The target is an RND transporter from Methylorubrum extorquens.

Target sequence: MRKISPLALAALLALAGPAWAQSVKAIVTKVDQVAGKVTLDHERIPKLDMDAMTMAYKVKDPAMLKDLKSGDKVDFEVDEADGQYTVTKIRKAK

Starting binder: SYERRKRQLGRMLANAGDDLEEIIEILRNLRRAIERADDGEEIGELKELYEEVLRVYEERARRRQ

This is the structural model for those sequences.
């Protein structure tokens, strides 16, 4: 009975890692709970071919902003839909 | 890449609306990109985009008067 080597399994997981690592690192510079926006000083966003920059983004659900404040380090995900950029996930990083 | 950057700026400007501080942030991003660029064609393209966003800023600032 042939077994899959641990090295081959590890390689497959590493290749899948880019899909799981869609999140981007940022520092929160402003939270606007009323507008449902967060301003992020973020790294390059490869899937959008977007350079590192500081930019305000609408969030999918304003509740996502509840525990965020200026200065927080975060990981976030952003999608382009309907001609807009929308933050779909955001969490404090450590 | 110029056409993609122009489309991205258009979306950013639409999102900013009349919030002049958000448009100023877009201008700062473009200025930083110009400072980092080392290709003359790219610098020229970025300067053209900067001027376009500045015109939008000025137009929206006038509406607030």
């Amino acid at each position: 009975m042939r077994k899959i080597s641990p090295l081959a399994l590890a390689a497959l997981l590493a290749l899948a890692g880019p899909a799981w690592a869609q999140s981007v690192k940022a520092i929160v510079t402003k939270v606007d709970q009323v507008a449902g926006k967060v301003t992020l000083d973020h790294e390059r966003i490869p899937k959008l071919d977007m350079d590192a920059m500081t930019m305000a983004y609408k969030v999918k659900d304003p509740a996502m902003l509840k525990d965020l404040k200026s200065g927080d380090k975060v990981d976030f995900e952003v999608d382009e839909a309907d001609g807009q950029y929308t933050v779909t996930k955001i969490r404090k990083a450590k | 890449s110029y056409e993609r950057r122009k489309r991205q700026l258009g979306r950013m400007l639409a999102n900013a609306g009349d919030d002049l501080e958000e448009i100023i942030e877009i201008l700062r991003n473009l200025r930083r990109a110009i400072e980092r660029a080392d290709d003359g064609e790219e610098i020229g393209e970025l300067k053209e985009l900067y001027e376009e966003v500045l015109r939008v800023y000025e137009e929206r600032a006038r509406r607030r008067q």

All structures and binding changes here are computed predictions, not laboratory measurements.

## Candidate 1

Problem: Which direction does binding move with the binder swaps Arg11Lys and Glu25Arg?

Solution: Nowhere; it is predicted to stay flat. Lys11 keeps the positive charge and the salt bridge to target Glu80, while Arg25 lies against target Thr54 as glutamate did. The starting binder remains the template, the design that receives each swap.

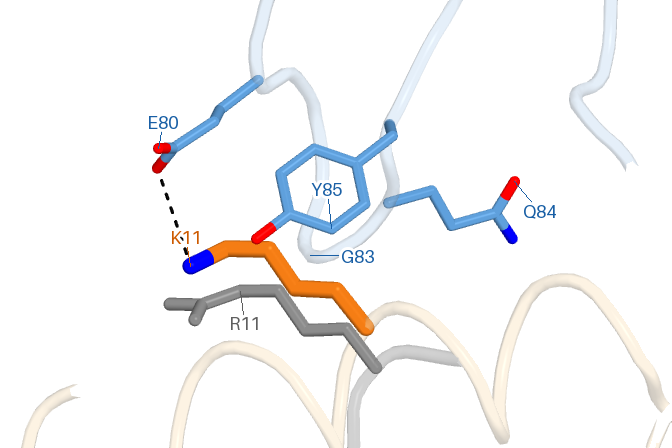
Arg11Lys near target Glu80 and Tyr85, with the old side chain gray, the new one orange and target residues blue. Each close-up shows one of several predicted models, with close polar atoms joined by dashes; the text follows the consensus of the predictions, so the two can differ.

## Candidate 2

Problem: Would Arg4Tyr be considered an affinity-maturing swap?

Solution: No, predicted affinity stays flat. On helix 1, Tyr4 trades a salt bridge with target Asp49 for a hydrogen bond to target Leu48's backbone, perhaps an even exchange.

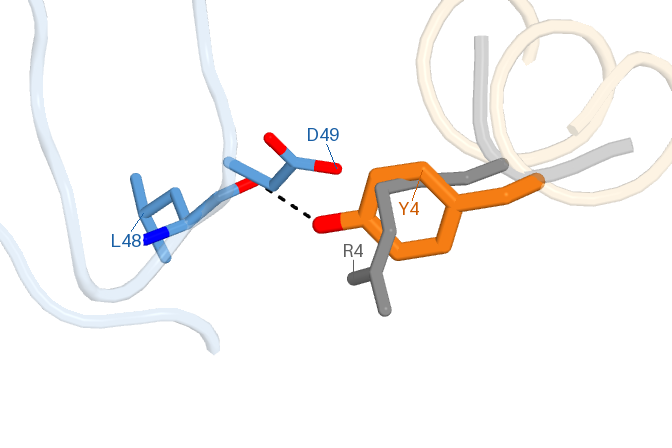
Arg4Tyr beside target Leu48 and Asp49.

## Candidate 3

Problem: Is Asn29Leu worth making?

Solution: Probably not; binding is predicted to fall sharply. Asn29, on helix 2, touches target Met53 and hydrogen-bonds to target Thr54's backbone. Leucine's side chain cannot form hydrogen bonds, a possible cause, though no reliable complex emerges.

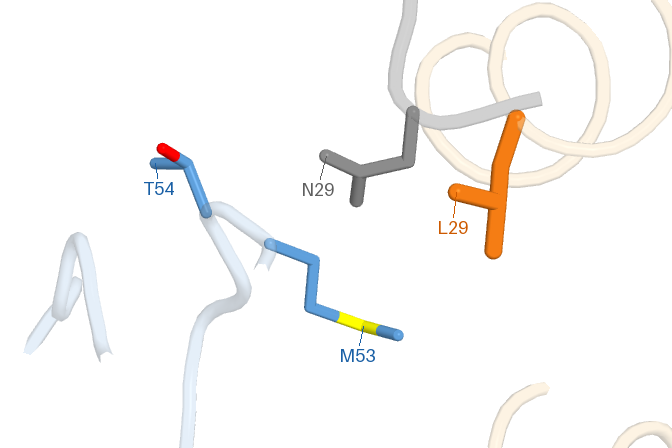
Asn29Leu beside target Met53 and Thr54.

## Candidate 4

Problem: Which way does Asn29Ser move binding?

Solution: Downward, in the prediction. The shorter serine keeps both the contact with target Met53 and the bond to target Thr54, so the contacts do not explain the loss.

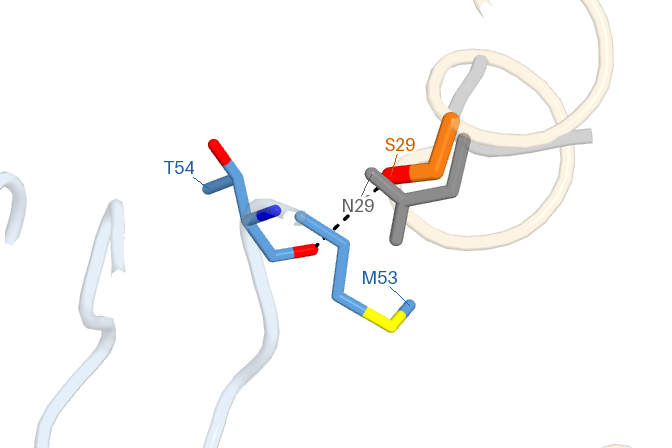
Asn29Ser with target Met53 and Thr54.

## Candidate 5

Problem: Would Arg4Ala with Ile26Leu mature affinity?

Solution: No, computed affinity holds level. Ala4 gives up the salt bridge to target Asp49, and Leu26 loses isoleucine's faint contact with target Met55. The bridge appears dispensable.

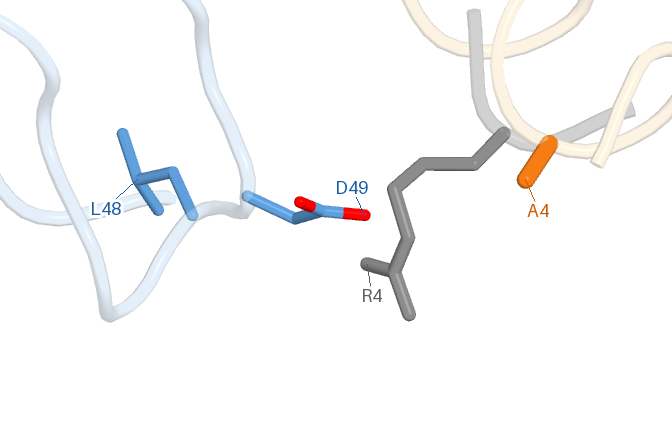
Arg4Ala near target Leu48 and Asp49.

## Candidate 6

Problem: Are Asn15Tyr and Asn29Lys worth making together?

Solution: Probably not; a large drop in binding is predicted. The asparagines hydrogen-bond to target strand residues Lys37, Ala56 and Thr54. Larger side chains may not fit, but the binder's placement is uncertain and neither swap is isolated.

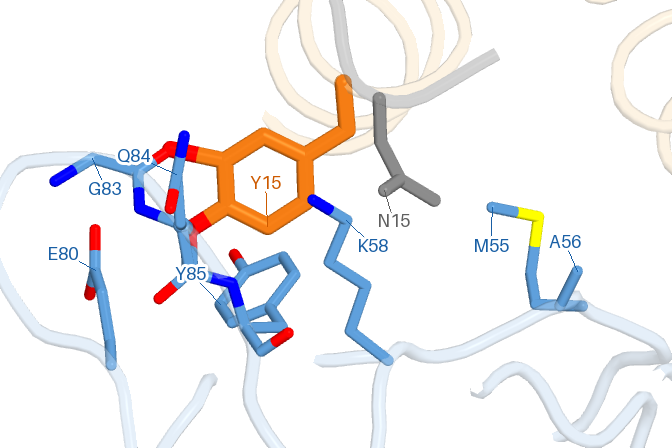
Asn15Tyr among target Ala56, Lys58 and Tyr85.

## Candidate 7

Problem: Where does binding go with Met12Ile and Asn15Asp?

Solution: Downward, as modelled. On helix 1, Ile12 still touches target Met55 and Tyr85 but loses Met50 and Met53. Asp15 bonds to the target backbone at Tyr85 instead of Ala56. Either swap could be responsible.

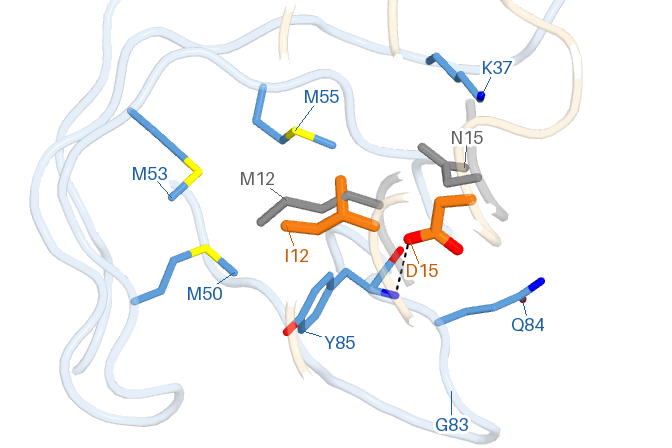
Met12Ile and Asn15Asp with target Lys37, Met50, Met53, Met55 and Tyr85.

## Candidate 8

Problem: Does Ile26Asn count as affinity maturation?

Solution: No, it severely erodes predicted affinity, leaving no dependable bound structure. Ile26 only grazes target Met55, so direct contact explains little. A polar group here may disturb packing between the binder's helices.

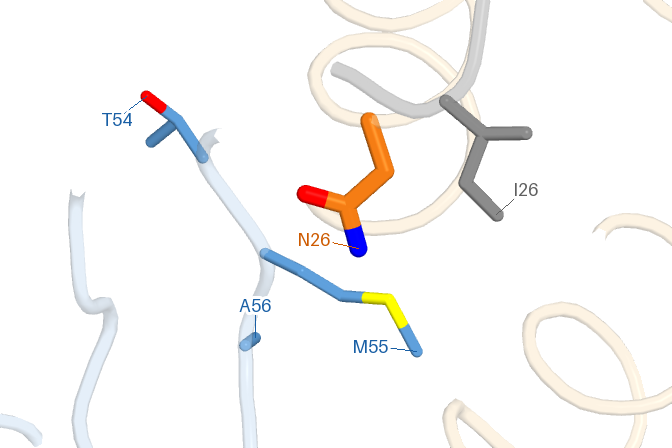
Ile26Asn near target Thr54, Met55 and Ala56.

## Candidate 9

Problem: Is Asn15Lys worth it?

Solution: Probably not; binding is expected to fall steeply. Asn15 hydrogen-bonds to target Lys37 and Ala56. A long, positive side chain may sit poorly near target Lys37 and Lys58, though the complex is too uncertain to confirm this.

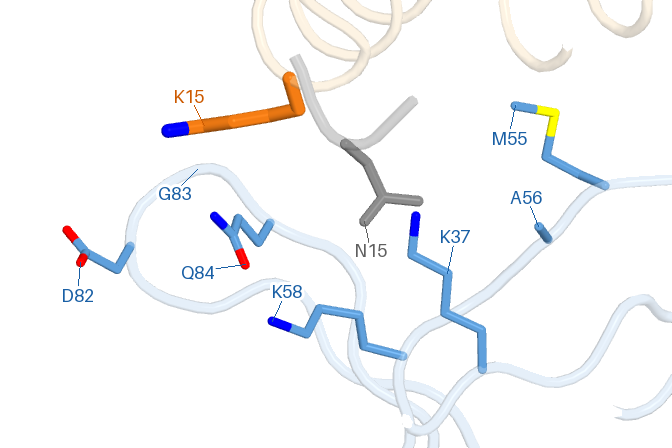
Asn15Lys near target Lys37, Ala56 and Lys58.

## Candidate 10

Problem: Which direction does binding move with Gln8Ser?

Solution: Downward, by prediction. Gln8, on helix 1, hydrogen-bonds to target Leu48's backbone. Serine bonds to target Tyr85 instead, probably being too short to reach the original partner.

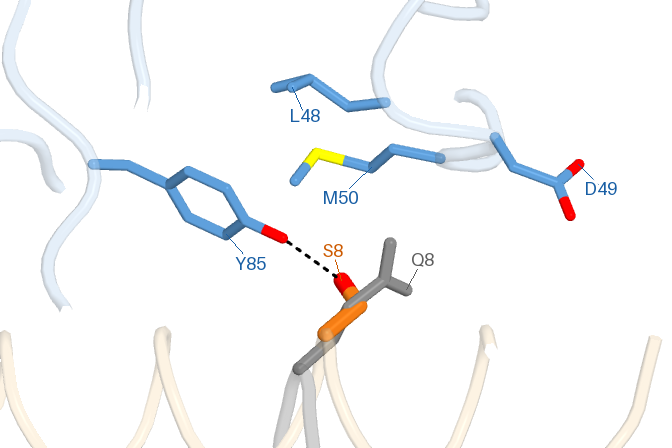
Gln8Ser with target Leu48, Asp49 and Tyr85.

## Candidate 11

Problem: Would Glu25Leu be an affinity-maturing swap?

Solution: Yes, it is predicted to mature affinity. Glu25, on helix 2, rests against target Thr54, whereas leucine lightly brushes target Thr39, Thr54 and Ala56. This uncharged strand surface may prefer a nonpolar neighbor, which sheds water more easily than glutamate or arginine. This candidate becomes the template.

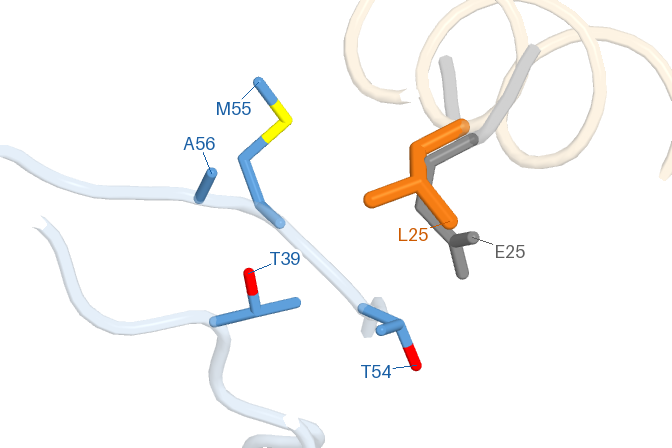
Glu25Leu facing target Thr39, Thr54 and Ala56.

## Candidate 12

Problem: Is Glu22Ala worth adding?

Solution: Not for binding; no change is expected. Alanine loses helix 2's salt bridge to target Lys37 and only skims Ala56. Binder Asp19 takes over the bridge, which may compensate.

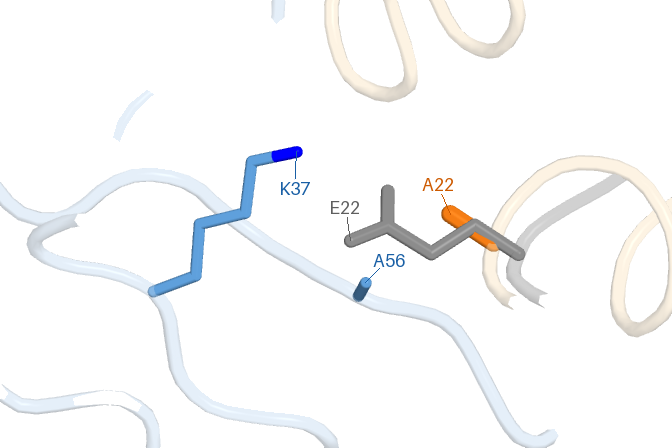
Glu22Ala beside target Lys37 and Ala56.

## Candidate 13

Problem: Which way do Gln8Phe and Ala16Glu move binding?

Solution: Far downward, as computed. Phe8 touches target Met53 but forfeits hydrogen bonds to the Leu48 and Asp49 backbone, and binder Met12 loses target Met50 and Met53. Glu16 lacks alanine's slight contact with target Lys37. The two effects cannot be separated.

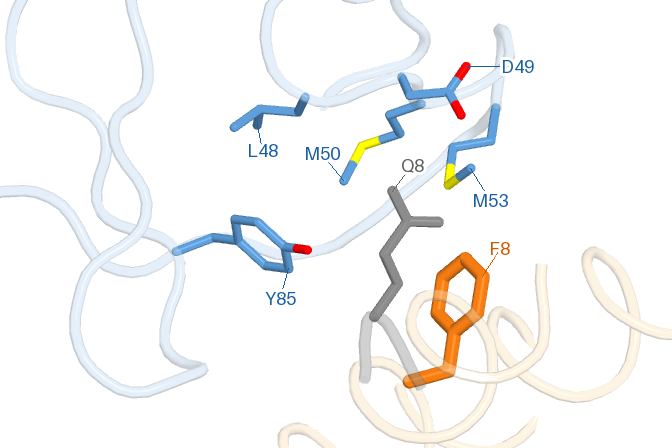
Gln8Phe among target Leu48, Asp49, Met50 and Met53.

## Candidate 14

Problem: Would Asn15Trp with Ile26Met mature affinity?

Solution: No, predicted affinity erodes badly. In the template, Asn15's backbone bonds to target Lys37 and Ile26 leans on target Met55. Added bulk may disrupt this fit, but the binder cannot be placed reliably and either swap may contribute.

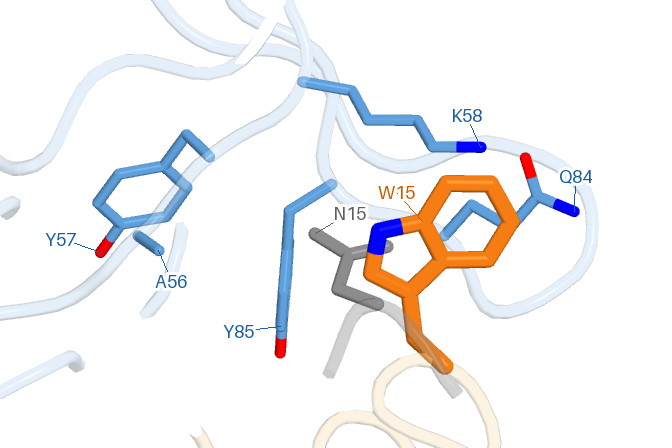
Asn15Trp near target Ala56, Tyr57, Lys58 and Tyr85.

## Candidate 15

Problem: Are Ala14Asn and Glu22Leu worth making?

Solution: Probably, yes. A gain in binding is predicted. On helix 1, Asn14 hydrogen-bonds to target Gly83's backbone, in a loop alanine hardly reached. Leu22 keeps contact with target Ala56 but drops the salt bridge to Lys37, which now bonds to binder Ala16's backbone. Neither swap can be credited alone; both enter the template.

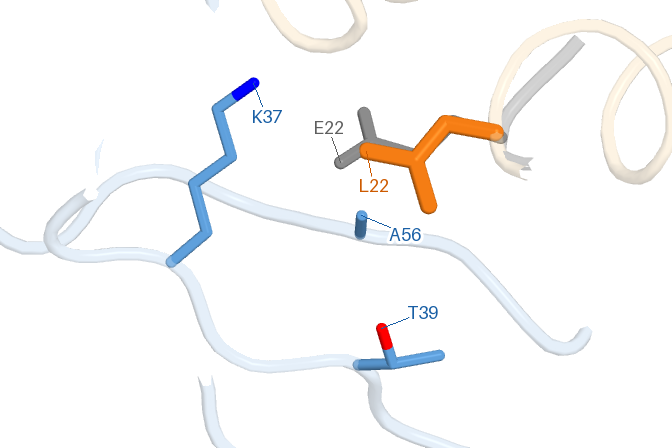
Glu22Leu with target Lys37, Thr39 and Ala56.

## Candidate 16

Problem: Where does binding go with Met12Ser?

Solution: Downward, in the prediction. Met12 nestles among target Met50, Met53, Met55 and Tyr85, while serine reaches only Met55. As with isoleucine, a shorter side chain seems to leave this hydrophobic patch underfilled.

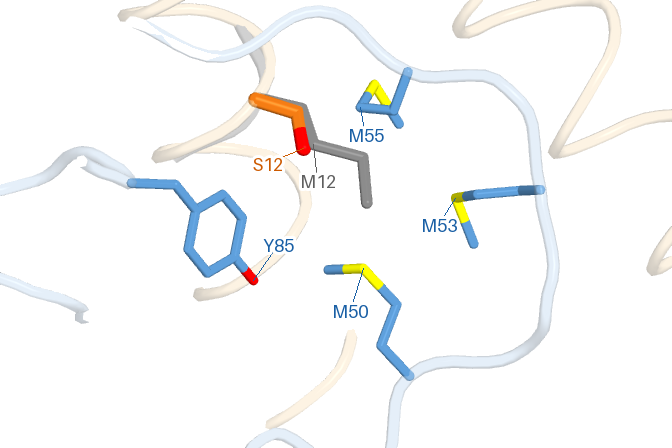
Met12Ser among target Met50, Met53, Met55 and Tyr85.

## Candidate 17

Problem: Does Leu22Asp count as affinity maturation?

Solution: Yes, predicted affinity rises. Asp22 restores the salt bridge to target Lys37 while still touching Ala56. Since losing glutamate here cost little, the shorter acid may position its charge better, though the two are not compared directly. Asp22 joins the template.

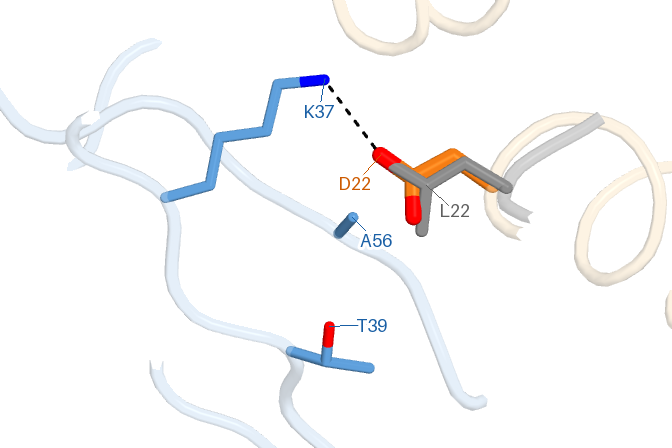
Leu22Asp with target Lys37, Thr39 and Ala56.

## Candidate 18

Problem: Is Asn15Trp worth making alone?

Solution: Probably not; predicted binding falls sharply. Tryptophan exchanges asparagine's hydrogen bonds with target Lys37 and Tyr85 for one to Ala56, and lies against target Lys37, Tyr57 and Lys58. Binder Asn14 and Ala16 also lose their bonds to the target, suggesting that the large ring displaces its neighbors.

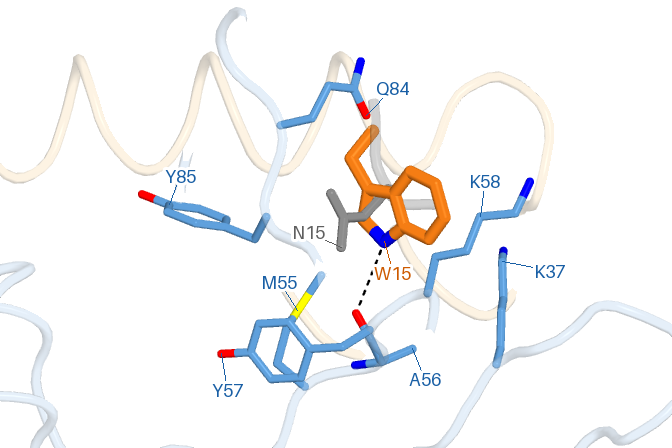
Asn15Trp among target Lys37, Ala56, Tyr57, Lys58 and Tyr85.

## Candidate 19

Problem: Which direction does binding move with Asn29Tyr?

Solution: Nowhere; modelled binding stays flat. Tyrosine loses the bond to target Thr54 but keeps Met53, and both touches and hydrogen-bonds to target Asp51. That new bond, unavailable to leucine, may offset the loss. The template keeps Asn29.

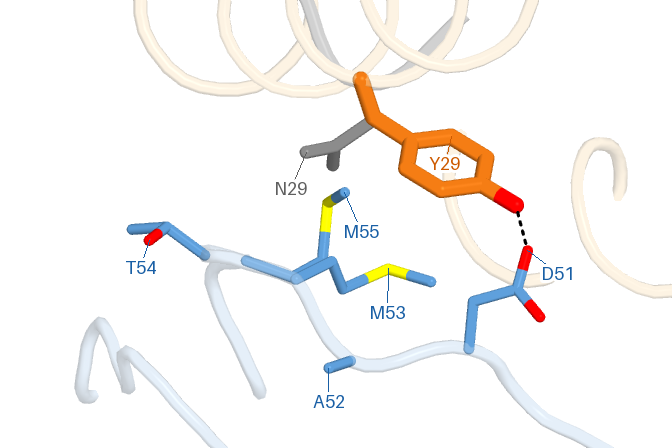
Asn29Tyr beside target Asp51, Met53 and Thr54.

## What the predictions favor

The best design is candidate 17, which carries Ala14Asn, Glu22Asp and Glu25Leu and is predicted to bind far better than the start.

Its sequence: SYERRKRQLGRMLNNAGDDLEDIILILRNLRRAIERADDGEEIGELKELYEEVLRVYEERARRRQ

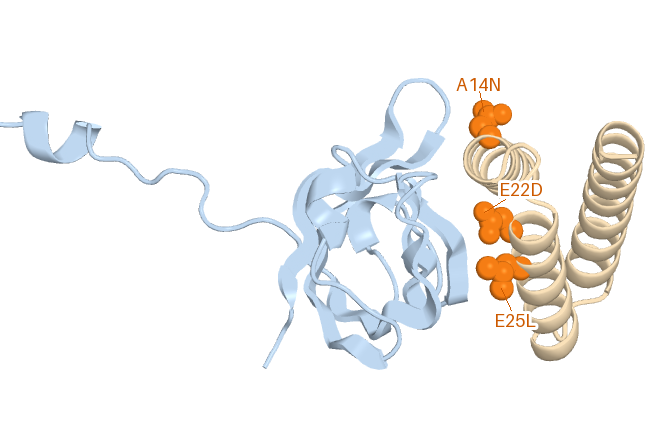
The final complex, with the target pale blue, the binder pale orange and side chains that differ from the start as orange spheres.

On binder helix 1, the predictions favor glutamine at 8 to reach the target backbone at Leu48 and Asp49, a long hydrophobic methionine at 12 against the target's methionine cluster and Tyr85, and a compact, neutral asparagine at 15. Asn14 adds a bond to target Gly83, though its separate value is untested.

On helix 2, they favor aspartate at 22 opposite target Lys37, nonpolar leucine at 25 and isoleucine at 26. Position 29 accepts asparagine or tyrosine, but serine shows that a hydrogen bond there is not enough.

Binder position 4 appears tolerant, and 11 seems to accept lysine as well as arginine opposite target Glu80. The predictions argue against shortening 8 or 12, lysine or bulky rings at 15, asparagine at 26, and leucine or serine at 29.